# A nanobody against a bacterial Nif11 domain-containing protein

## The starting design

The target is a bacterial Nif11 domain-containing protein, possibly just one domain of it, and the binder is a 117-residue nanobody (VHH).

Target sequence: MLIQEILTKTGESTQSIVREHLMLQGFAKQSRYQAECALFEKKYGCTLDQFKQQLSVKEQENFVAEDDLLDWEYASAALEWWNDCLKSLRHVA

Starting binder: EVQLVESGGGLVQTGGSLRLSCTASGSLSIFKNMGWYRQVPGTQYELVAGINDAGRAIYEDSVKGRFTISRDNAKNTLYLQMNSLKPEDTGMYYCAGTNAALKLFSWGQGTQVTVSS

Structure prediction before any mutation:
Amino acid sequence: MLIQEILTKTGESTQSIVREHLMLQGFAKQSRYQAECALFEKKYGCTLDQFKQQLSVKEQENFVAEDDLLDWEYASAALEWWNDCLKSLRHVA
Amino acid sequence: EVQLVESGGGLVQTGGSLRLSCTASGSLSIFKNMGWYRQVPGTQYELVAGINDAGRAIYEDSVKGRFTISRDNAKNTLYLQMNSLKPEDTGMYYCAGTNAALKLFSWGQGTQVTVSS
């Protein structure tokens, strides 16, 4: 029994099935990046914006913190992307 | 509704490059988020790369450093530059666009990418 045969019997569209699969992936990604952002906030005791401001002063070089900034910025951007995507996919028209 | 059409797929050898294009029947700027998804035969769809309306990009871990997503609203086109291709990158690649404020979700027909060893 193929997925296409099941779809025919239930009347579900290919787009509806794609939406469901993307939502499952989206929830997992959202959880991951939310946790990553929370870990950085705990590690440095500040928000991302505050962390960026602290590092923009060129009085010190800190390769660990600079690498963490890149990872934190990425996690924050990915979280925003998946949050907006999930909102679009959850909408029942 | 807004239709998305992919192009640029094909057969390429390991280590090669391809550039995928995705055009919209309406303005691409209607989408807040856009992305490339792929389906490897027998698997689920997965996001390969995503980009928002400010140009911020995200990538699936296995393609970071090899693939680049870009969005050109003036040319009404979303791109995926795929370098250093591997057989694992073989699959059907789909362009997608969303905008939650407009209740919008568009999904393309796909373009096949086949990477031979």

Every structure and every verdict on binding here comes from computation, not measurement. Residues are numbered sequentially along each chain, not by an antibody scheme.

The nanobody lies against a mostly helical surface. Its framework residues Y37, Y45 and W107 cover target V18 and L22, while L47 rests on target W81 and W82. CDR2 meets the target from Y74 to W81, and CDR3 reaches target Q15, L22 and the stretch from K87 to H91. Salt bridges join binder K32 to target D84 and binder D61 to target R32.

Mutations are always in the binder. Each design is built from and compared with the template, the best design so far, which at first is the starting sequence.

## CDR2 and CDR3 along the target's helices

Problem: G50, in CDR2, only grazes target W81. Say we engineer G50K into the binder. Is the prediction a gain, a loss or no real change in binding?

Solution: A large loss, with no reliable placement on the target. Glycine has no side chain, so lysine probably crowds the space beside W81.

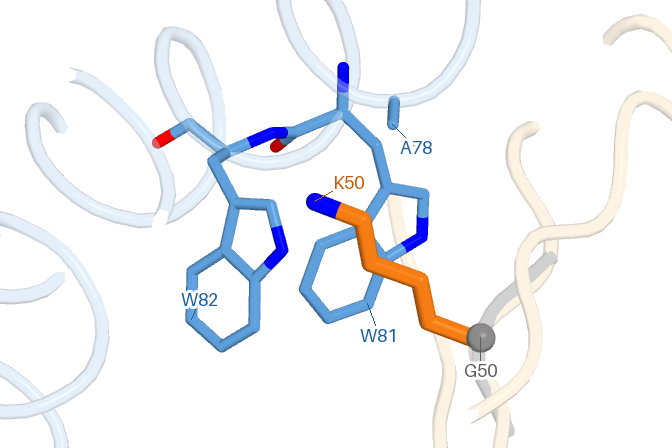
G50K laid onto the template's pose near target A78, W81 and W82, with the old residue gray, the new side chain orange and the target blue. These views use one predicted model apiece and draw its polar contacts as dashes; the text follows the consensus of the predictions, so the two can differ.

Problem: In CDR3, A100 lies against target K87 and S88, with a backbone hydrogen bond to S88, and K103 leans on target H91. Would A100S+K103R be predicted to mature affinity?

Solution: No, predicted affinity stays flat, and the template is kept. Both conservative replacements retain the old contacts. Binder Q44 and Y45 pick up target H21, while F105 loses target R19 and W107 loses target L22, perhaps an even trade.

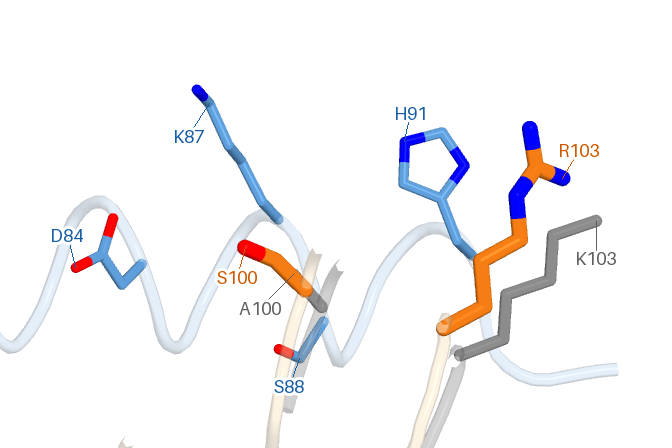
A100S+K103R with target D84, K87, S88 and H91.

Problem: N99, in CDR3, brushes target S88, and K103 rests on target H91. With N99S+K103S, is modelled binding tightened or loosened?

Solution: Seemingly neither, so the template stands. S99 makes a backbone hydrogen bond to target S88, and S103 still reaches H91. Position 103 appears not to need a long, positive side chain.

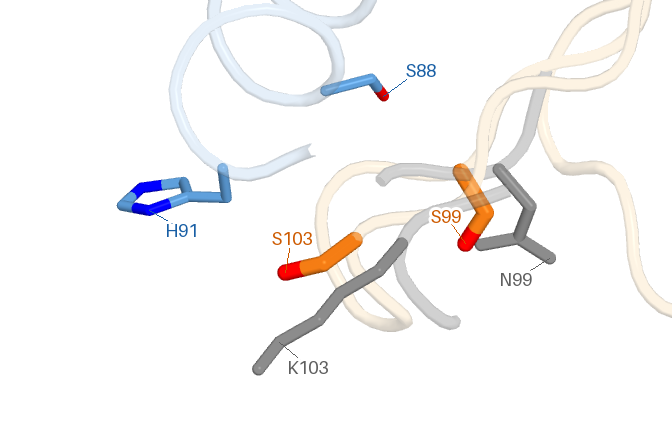
N99S+K103S with target S88 and H91.

## The surface around target W81

Problem: G50 and its CDR2 neighbour I51 each make only slight contact with target W81. I need a binder predicted to be at least as good as the template. Does G50E+I51F clear that bar?

Solution: No, it falls far short, and no dependable complex emerges. Crowding at position 50 would fit the lysine result, but this pair cannot separate the two mutations.

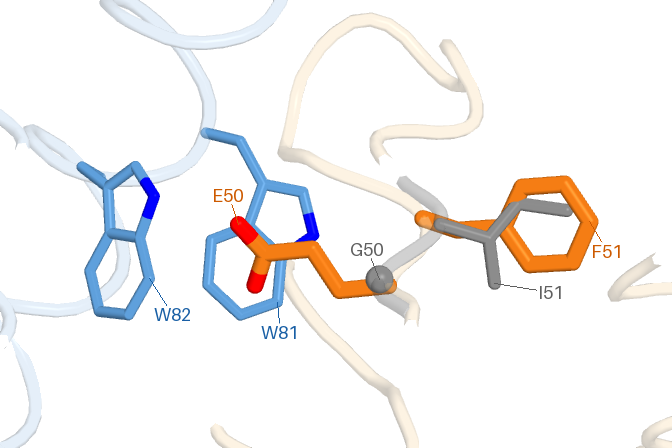
G50E+I51F laid onto the template's pose, with target W81 and W82.

Problem: G50D puts a short acid where glycine skims target W81. How is the computed thermodynamic favourability of binding affected?

Solution: It goes down sharply, and the pose becomes uncertain. Both signs of charge have now fared badly here, which suggests a shortage of room more than a charge preference.

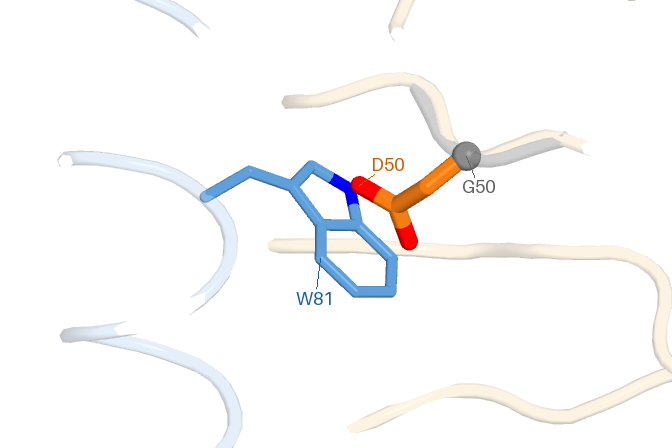
G50D laid onto the template's pose beside target W81.

Problem: G50 sits at the edge of target W81. F105, in CDR3, contacts target Q15, R19, L22 and L89, with a backbone hydrogen bond to Q15. True or false: G50S+F105Y is predicted to make a weaker binder.

Solution: True, much weaker, with no trustworthy pose. Even serine may be too big for position 50, though the hydroxyl added at 105 could also be responsible.

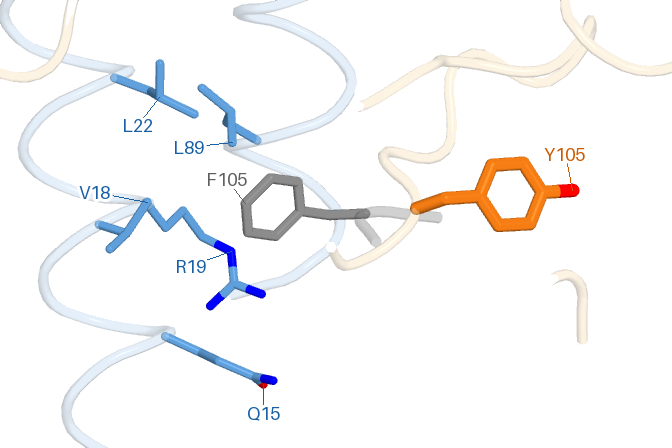
The F105Y mutation with target Q15, V18, R19, L22 and L89.

Problem: I58, in CDR2, nestles among target Y74, A77, A78 and W81. Say we introduce I58K. Should we expect a gain, a loss or no real change in binding?

Solution: A large predicted loss, and the binder finds no convincing position. Alanines and aromatic rings suit a hydrophobic partner, and burying a polar group among them is probably costly.

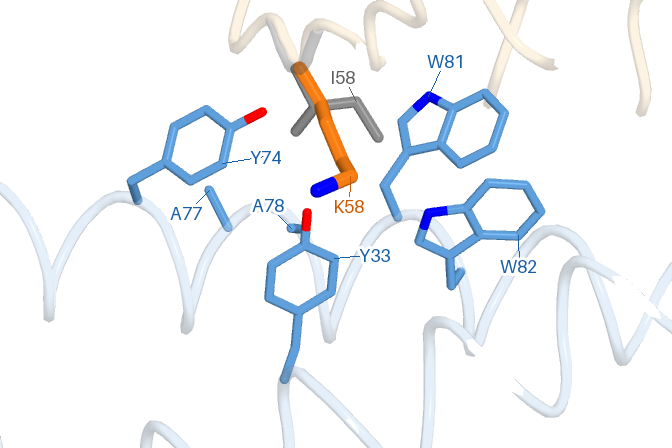
I58K laid onto the template's pose, with target Y33, Y74, A77, A78, W81 and W82.

Problem: G50I offers a hydrophobic side chain where glycine hardly meets target W81. Would it count as affinity-maturing in the prediction?

Solution: No, it badly erodes predicted affinity and leaves the pose unresolved. Charged, polar and hydrophobic replacements have all fared poorly. The likeliest reading is that this site needs glycine's small size or its backbone freedom.

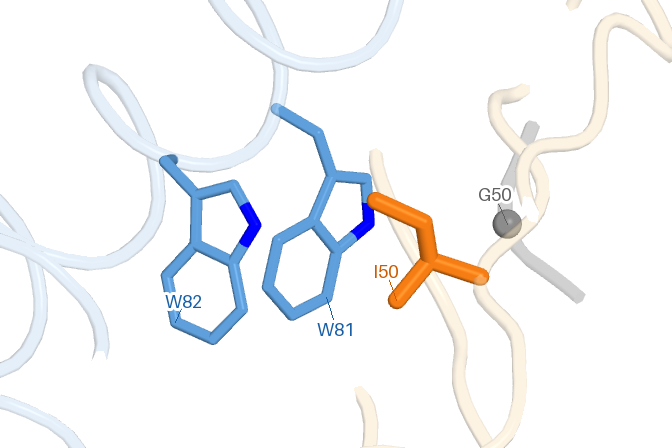
G50I with target W81 and W82.

Problem: N33, in CDR1, presses against target W81. With N33D, is predicted binding tightened or loosened?

Solution: Greatly loosened, by the look of it, with no well-defined complex. Aspartate keeps the shape but gives up the amide's hydrogen-bond donor and brings negative charge near target D84. Either could matter, and the starting design remains the template.

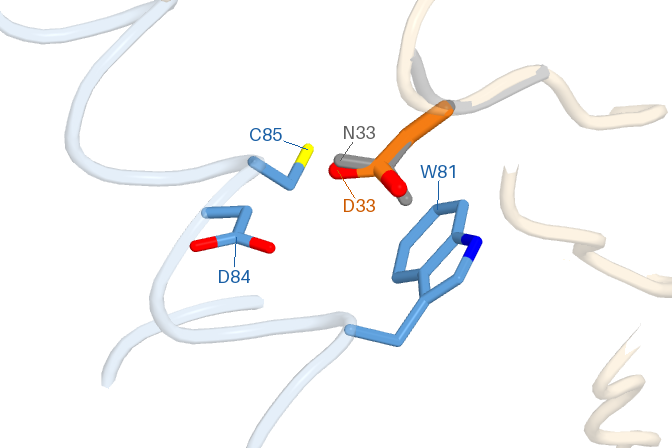
N33D laid onto the template's pose, with target W81, D84 and C85.

## The three CDR loops

Problem: In CDR3, N99 lightly touches target S88, and L102 has no lasting target contact. Does N99S+L102K at least equal the template in predicted binding?

Solution: Yes, and it surpasses it, becoming the new template. S99 makes a backbone hydrogen bond to target S88, binder Y45 gains target H21, and K102 has no stable partner. That hydrogen bond also appeared in N99S+K103S without benefit, so the contacts do not clearly explain the gain or credit either mutation.

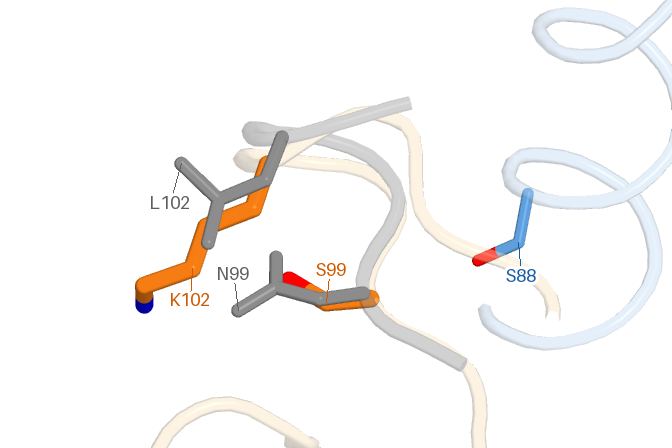
N99S+L102K with target S88.

Problem: In this template, N33 lies on target W81 and hydrogen-bonds to its backbone. R56, in CDR2, lies on target A77 and hydrogen-bonds to the backbone of target E73. How does N33I+R56L affect the computed favourability of binding?

Solution: It goes down steeply. I33 touches target W81, D84 and C85, and L56 touches target A77 and E80, but both hydrogen bonds vanish and binder W107 loses target L22. Losing the amide at 33 would fit the N33D result, although the pair leaves the cause open.

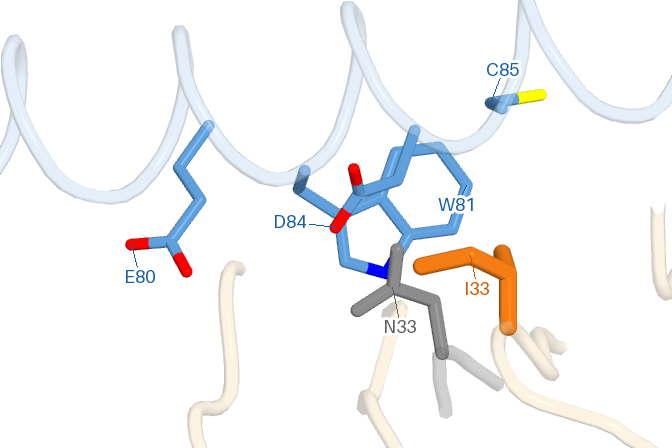
The N33I mutation with target E80, W81, D84 and C85.

Problem: R56T shortens the side chain that reaches target A77 and the backbone of target E73. True or false: it makes the binder weaker in the prediction.

Solution: False; predicted binding barely shifts, and the template is unchanged. T56 loses the hydrogen bond and only skims A77. The arginine's contacts seem dispensable, which turns suspicion in the previous design toward N33I without clearing leucine at 56.

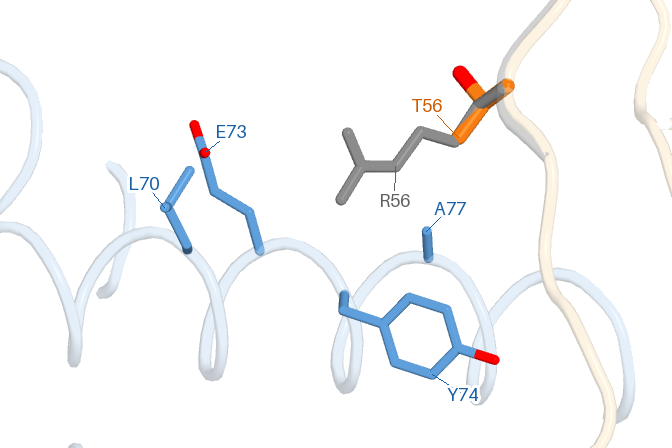
R56T with target L70, E73, Y74 and A77.

Problem: I58 sits among target Y74, A77, A78 and W81, and its neighbour Y59 makes a backbone hydrogen bond to target Y74. Say we engineer in I58Q+Y59M. Is the modelled result a gain, a loss or no real change?

Solution: A large loss, with no credible pose. As with I58K, a polar group in a hydrophobic patch is a plausible cause, though Y59M may contribute.

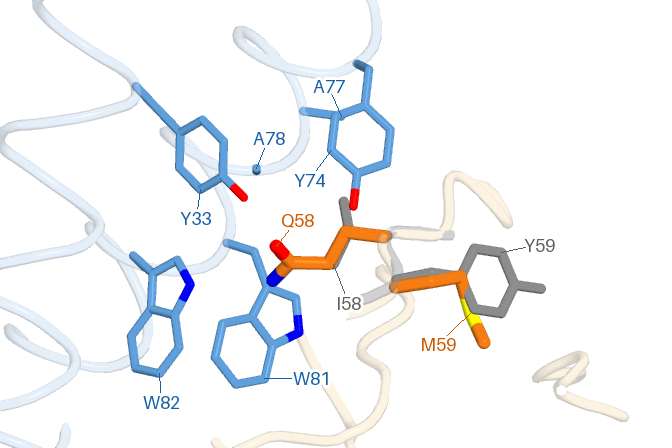
I58Q+Y59M with target Y33, Y74, A77, A78, W81 and W82.

Problem: I51 is in marginal contact with target W81. Would I51F alone be expected to mature affinity?

Solution: No, it strongly erodes predicted affinity. F51 still only grazes W81, and binder Y45 loses a backbone hydrogen bond to target Q25. These changes hardly explain so large a drop; the ring may disturb the binder's own packing beneath CDR2.

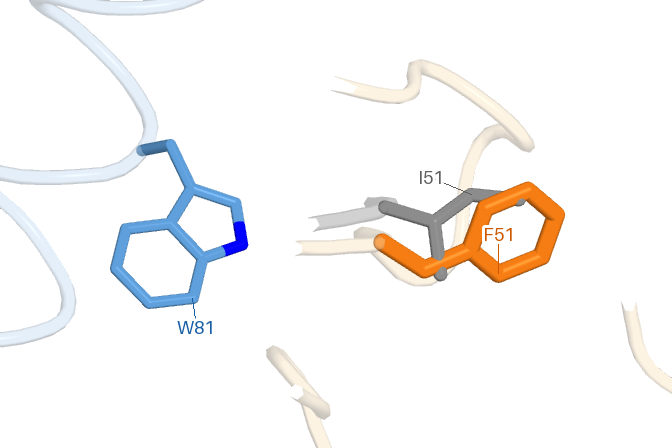
I51F beside target W81.

## CDR3 and the target near S88

Problem: T98, in CDR3, rests against target S88. With T98F, is modelled binding tightened or loosened?

Solution: Tightened, by the look of it, and this design becomes the template. F98 reaches target W81, C85, S88 and L89, and binder Y45 gains target L22. The ring probably fills a largely hydrophobic hollow that threonine is too small to occupy.

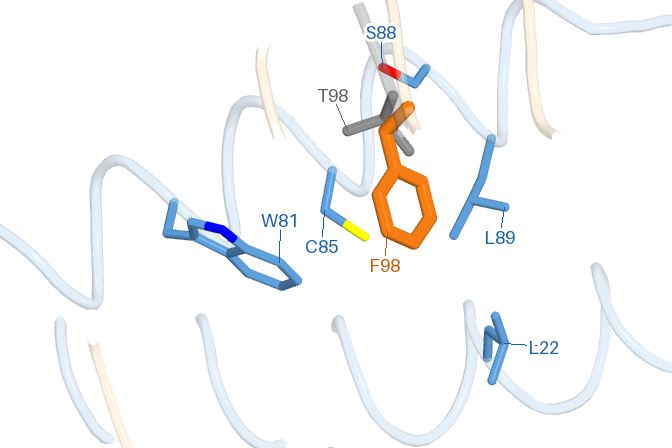
T98F with target L22, W81, C85, S88 and L89.

Problem: A101, in CDR3, has no persistent target contact. F105 now touches target Q15, V18, R19, L22, L89 and V92, with a backbone hydrogen bond to Q15. Is A101G+F105N predicted to be at least as good as the template?

Solution: Yes, it does better and is carried forward. G101 brushes target S88 and H91, while N105 holds no steady contact. Binder Y45, A100 and K103 lose target L22, K87 and H91, respectively. In exchange, binder Y37 gains target V18, Y45 gains target I17, and E60 hydrogen-bonds to target Q25. A rearranged CDR3 may let the framework settle better, but neither mutation is tested alone.

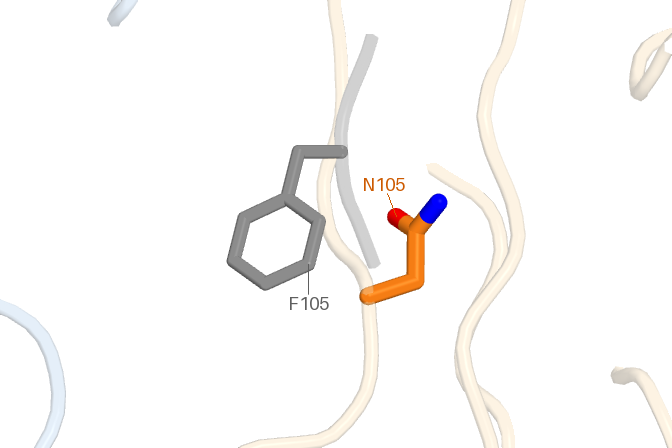
The F105N mutation, with the old binder laid onto the new pose and no target residue close enough to draw.

Problem: A100 now only skims target S88. How does A100Q affect the predicted favourability of binding?

Solution: It is essentially unaffected, and the template stays. Q100 finds no regular partner, while binder R56 gains a hydrogen bond to the backbone of target E73. Position 100 probably faces mostly solvent in this pose.

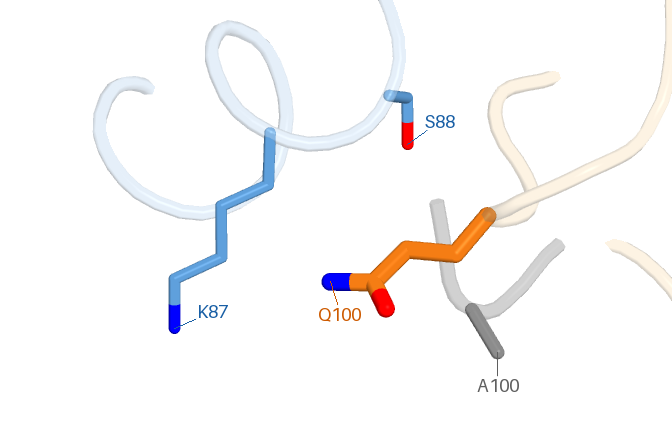
A100Q with target K87 and S88.

Problem: K102 has glancing contacts with target S88 and H91, and K102L restores the original leucine. True or false: this is predicted to weaken binding.

Solution: False; modelled binding hardly moves, so K102 is retained. L102 has no consistent target contact, and binder W107 gains target L22. The lysine seems unnecessary in this template, whatever part it played earlier.

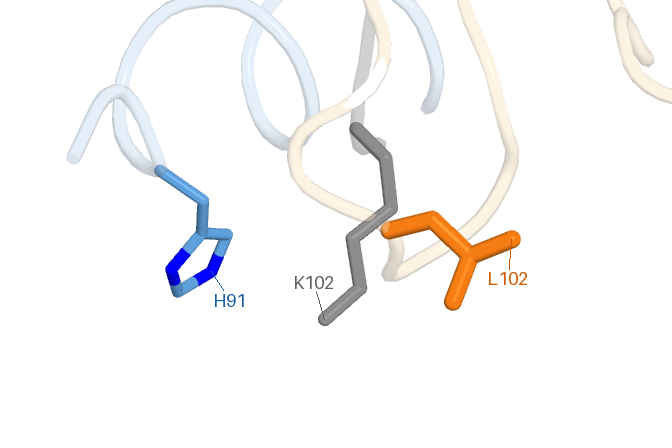
K102L with target H91.

Problem: K32, in CDR1, lies against target D84 and forms salt bridges with it and with target E80. A100 just reaches target S88. Say we engineer in K32I+A100Y. Is the prediction a gain, a loss or no real change?

Solution: A large loss, with no reliable pose. Isoleucine cannot pair with the two acids, and position 100 has tolerated serine and glutamine, so K32I is the likelier cause. A clash from the bulky tyrosine remains possible.

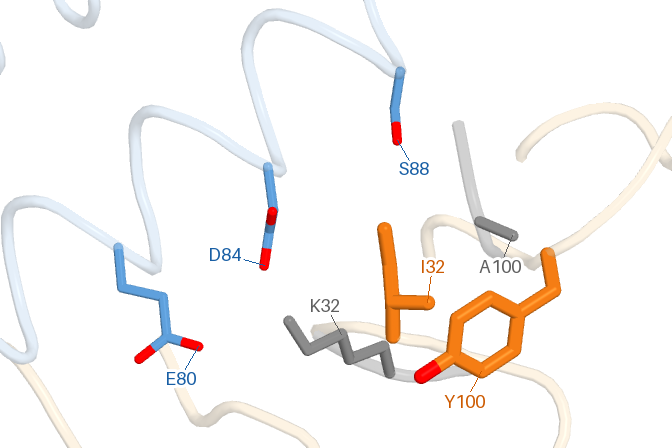
K32I+A100Y laid onto the template's pose, with target E80, D84 and S88.

## The whole interface

The best design carries T98F+N99S+A101G+L102K+F105N, all in CDR3. It is predicted to bind far better than the starting design, with a confidently modelled interface.

Final binder: EVQLVESGGGLVQTGGSLRLSCTASGSLSIFKNMGWYRQVPGTQYELVAGINDAGRAIYEDSVKGRFTISRDNAKNTLYLQMNSLKPEDTGMYYCAGFSAGKKLNSWGQGTQVTVSS

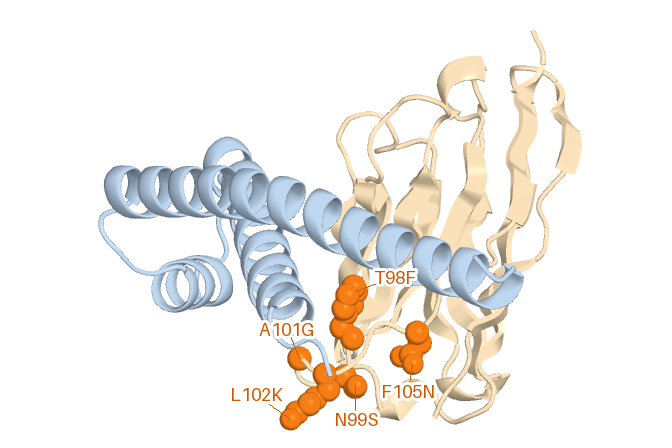
The final complex, with the target pale blue, the binder pale orange and side chains that differ from the start as orange spheres.

## What this target wants

The predictions favor hydrophobic side chains around target W81. Binder I58 covers target Y74, A78, W81 and W82, with L47 alongside. F98, the only mutation shown to help on its own, spans target W81, C85, S88 and L89, and binder L104 also meets L89.

The framework carries much of the rest, although it is never mutated here. The aromatic Y37, Y45 and W107 together cover target Q15, I17, V18, H21 and L22. Binder E60 and D61 pair with target K29 and R32, while binder K32 answers target E80 and D84 and is probably best kept positive.

Positions 56, 100, 102 and 103 tolerate the modest changes described with little predicted effect, and F105 can be given up, at least alongside A101G. The predictions favor keeping glycine at 50, asparagine at 33 and isoleucine at 51 and 58. They argue against any side chain at 50, an acid at 33, an aromatic ring at 51 and a charged or polar group at 58.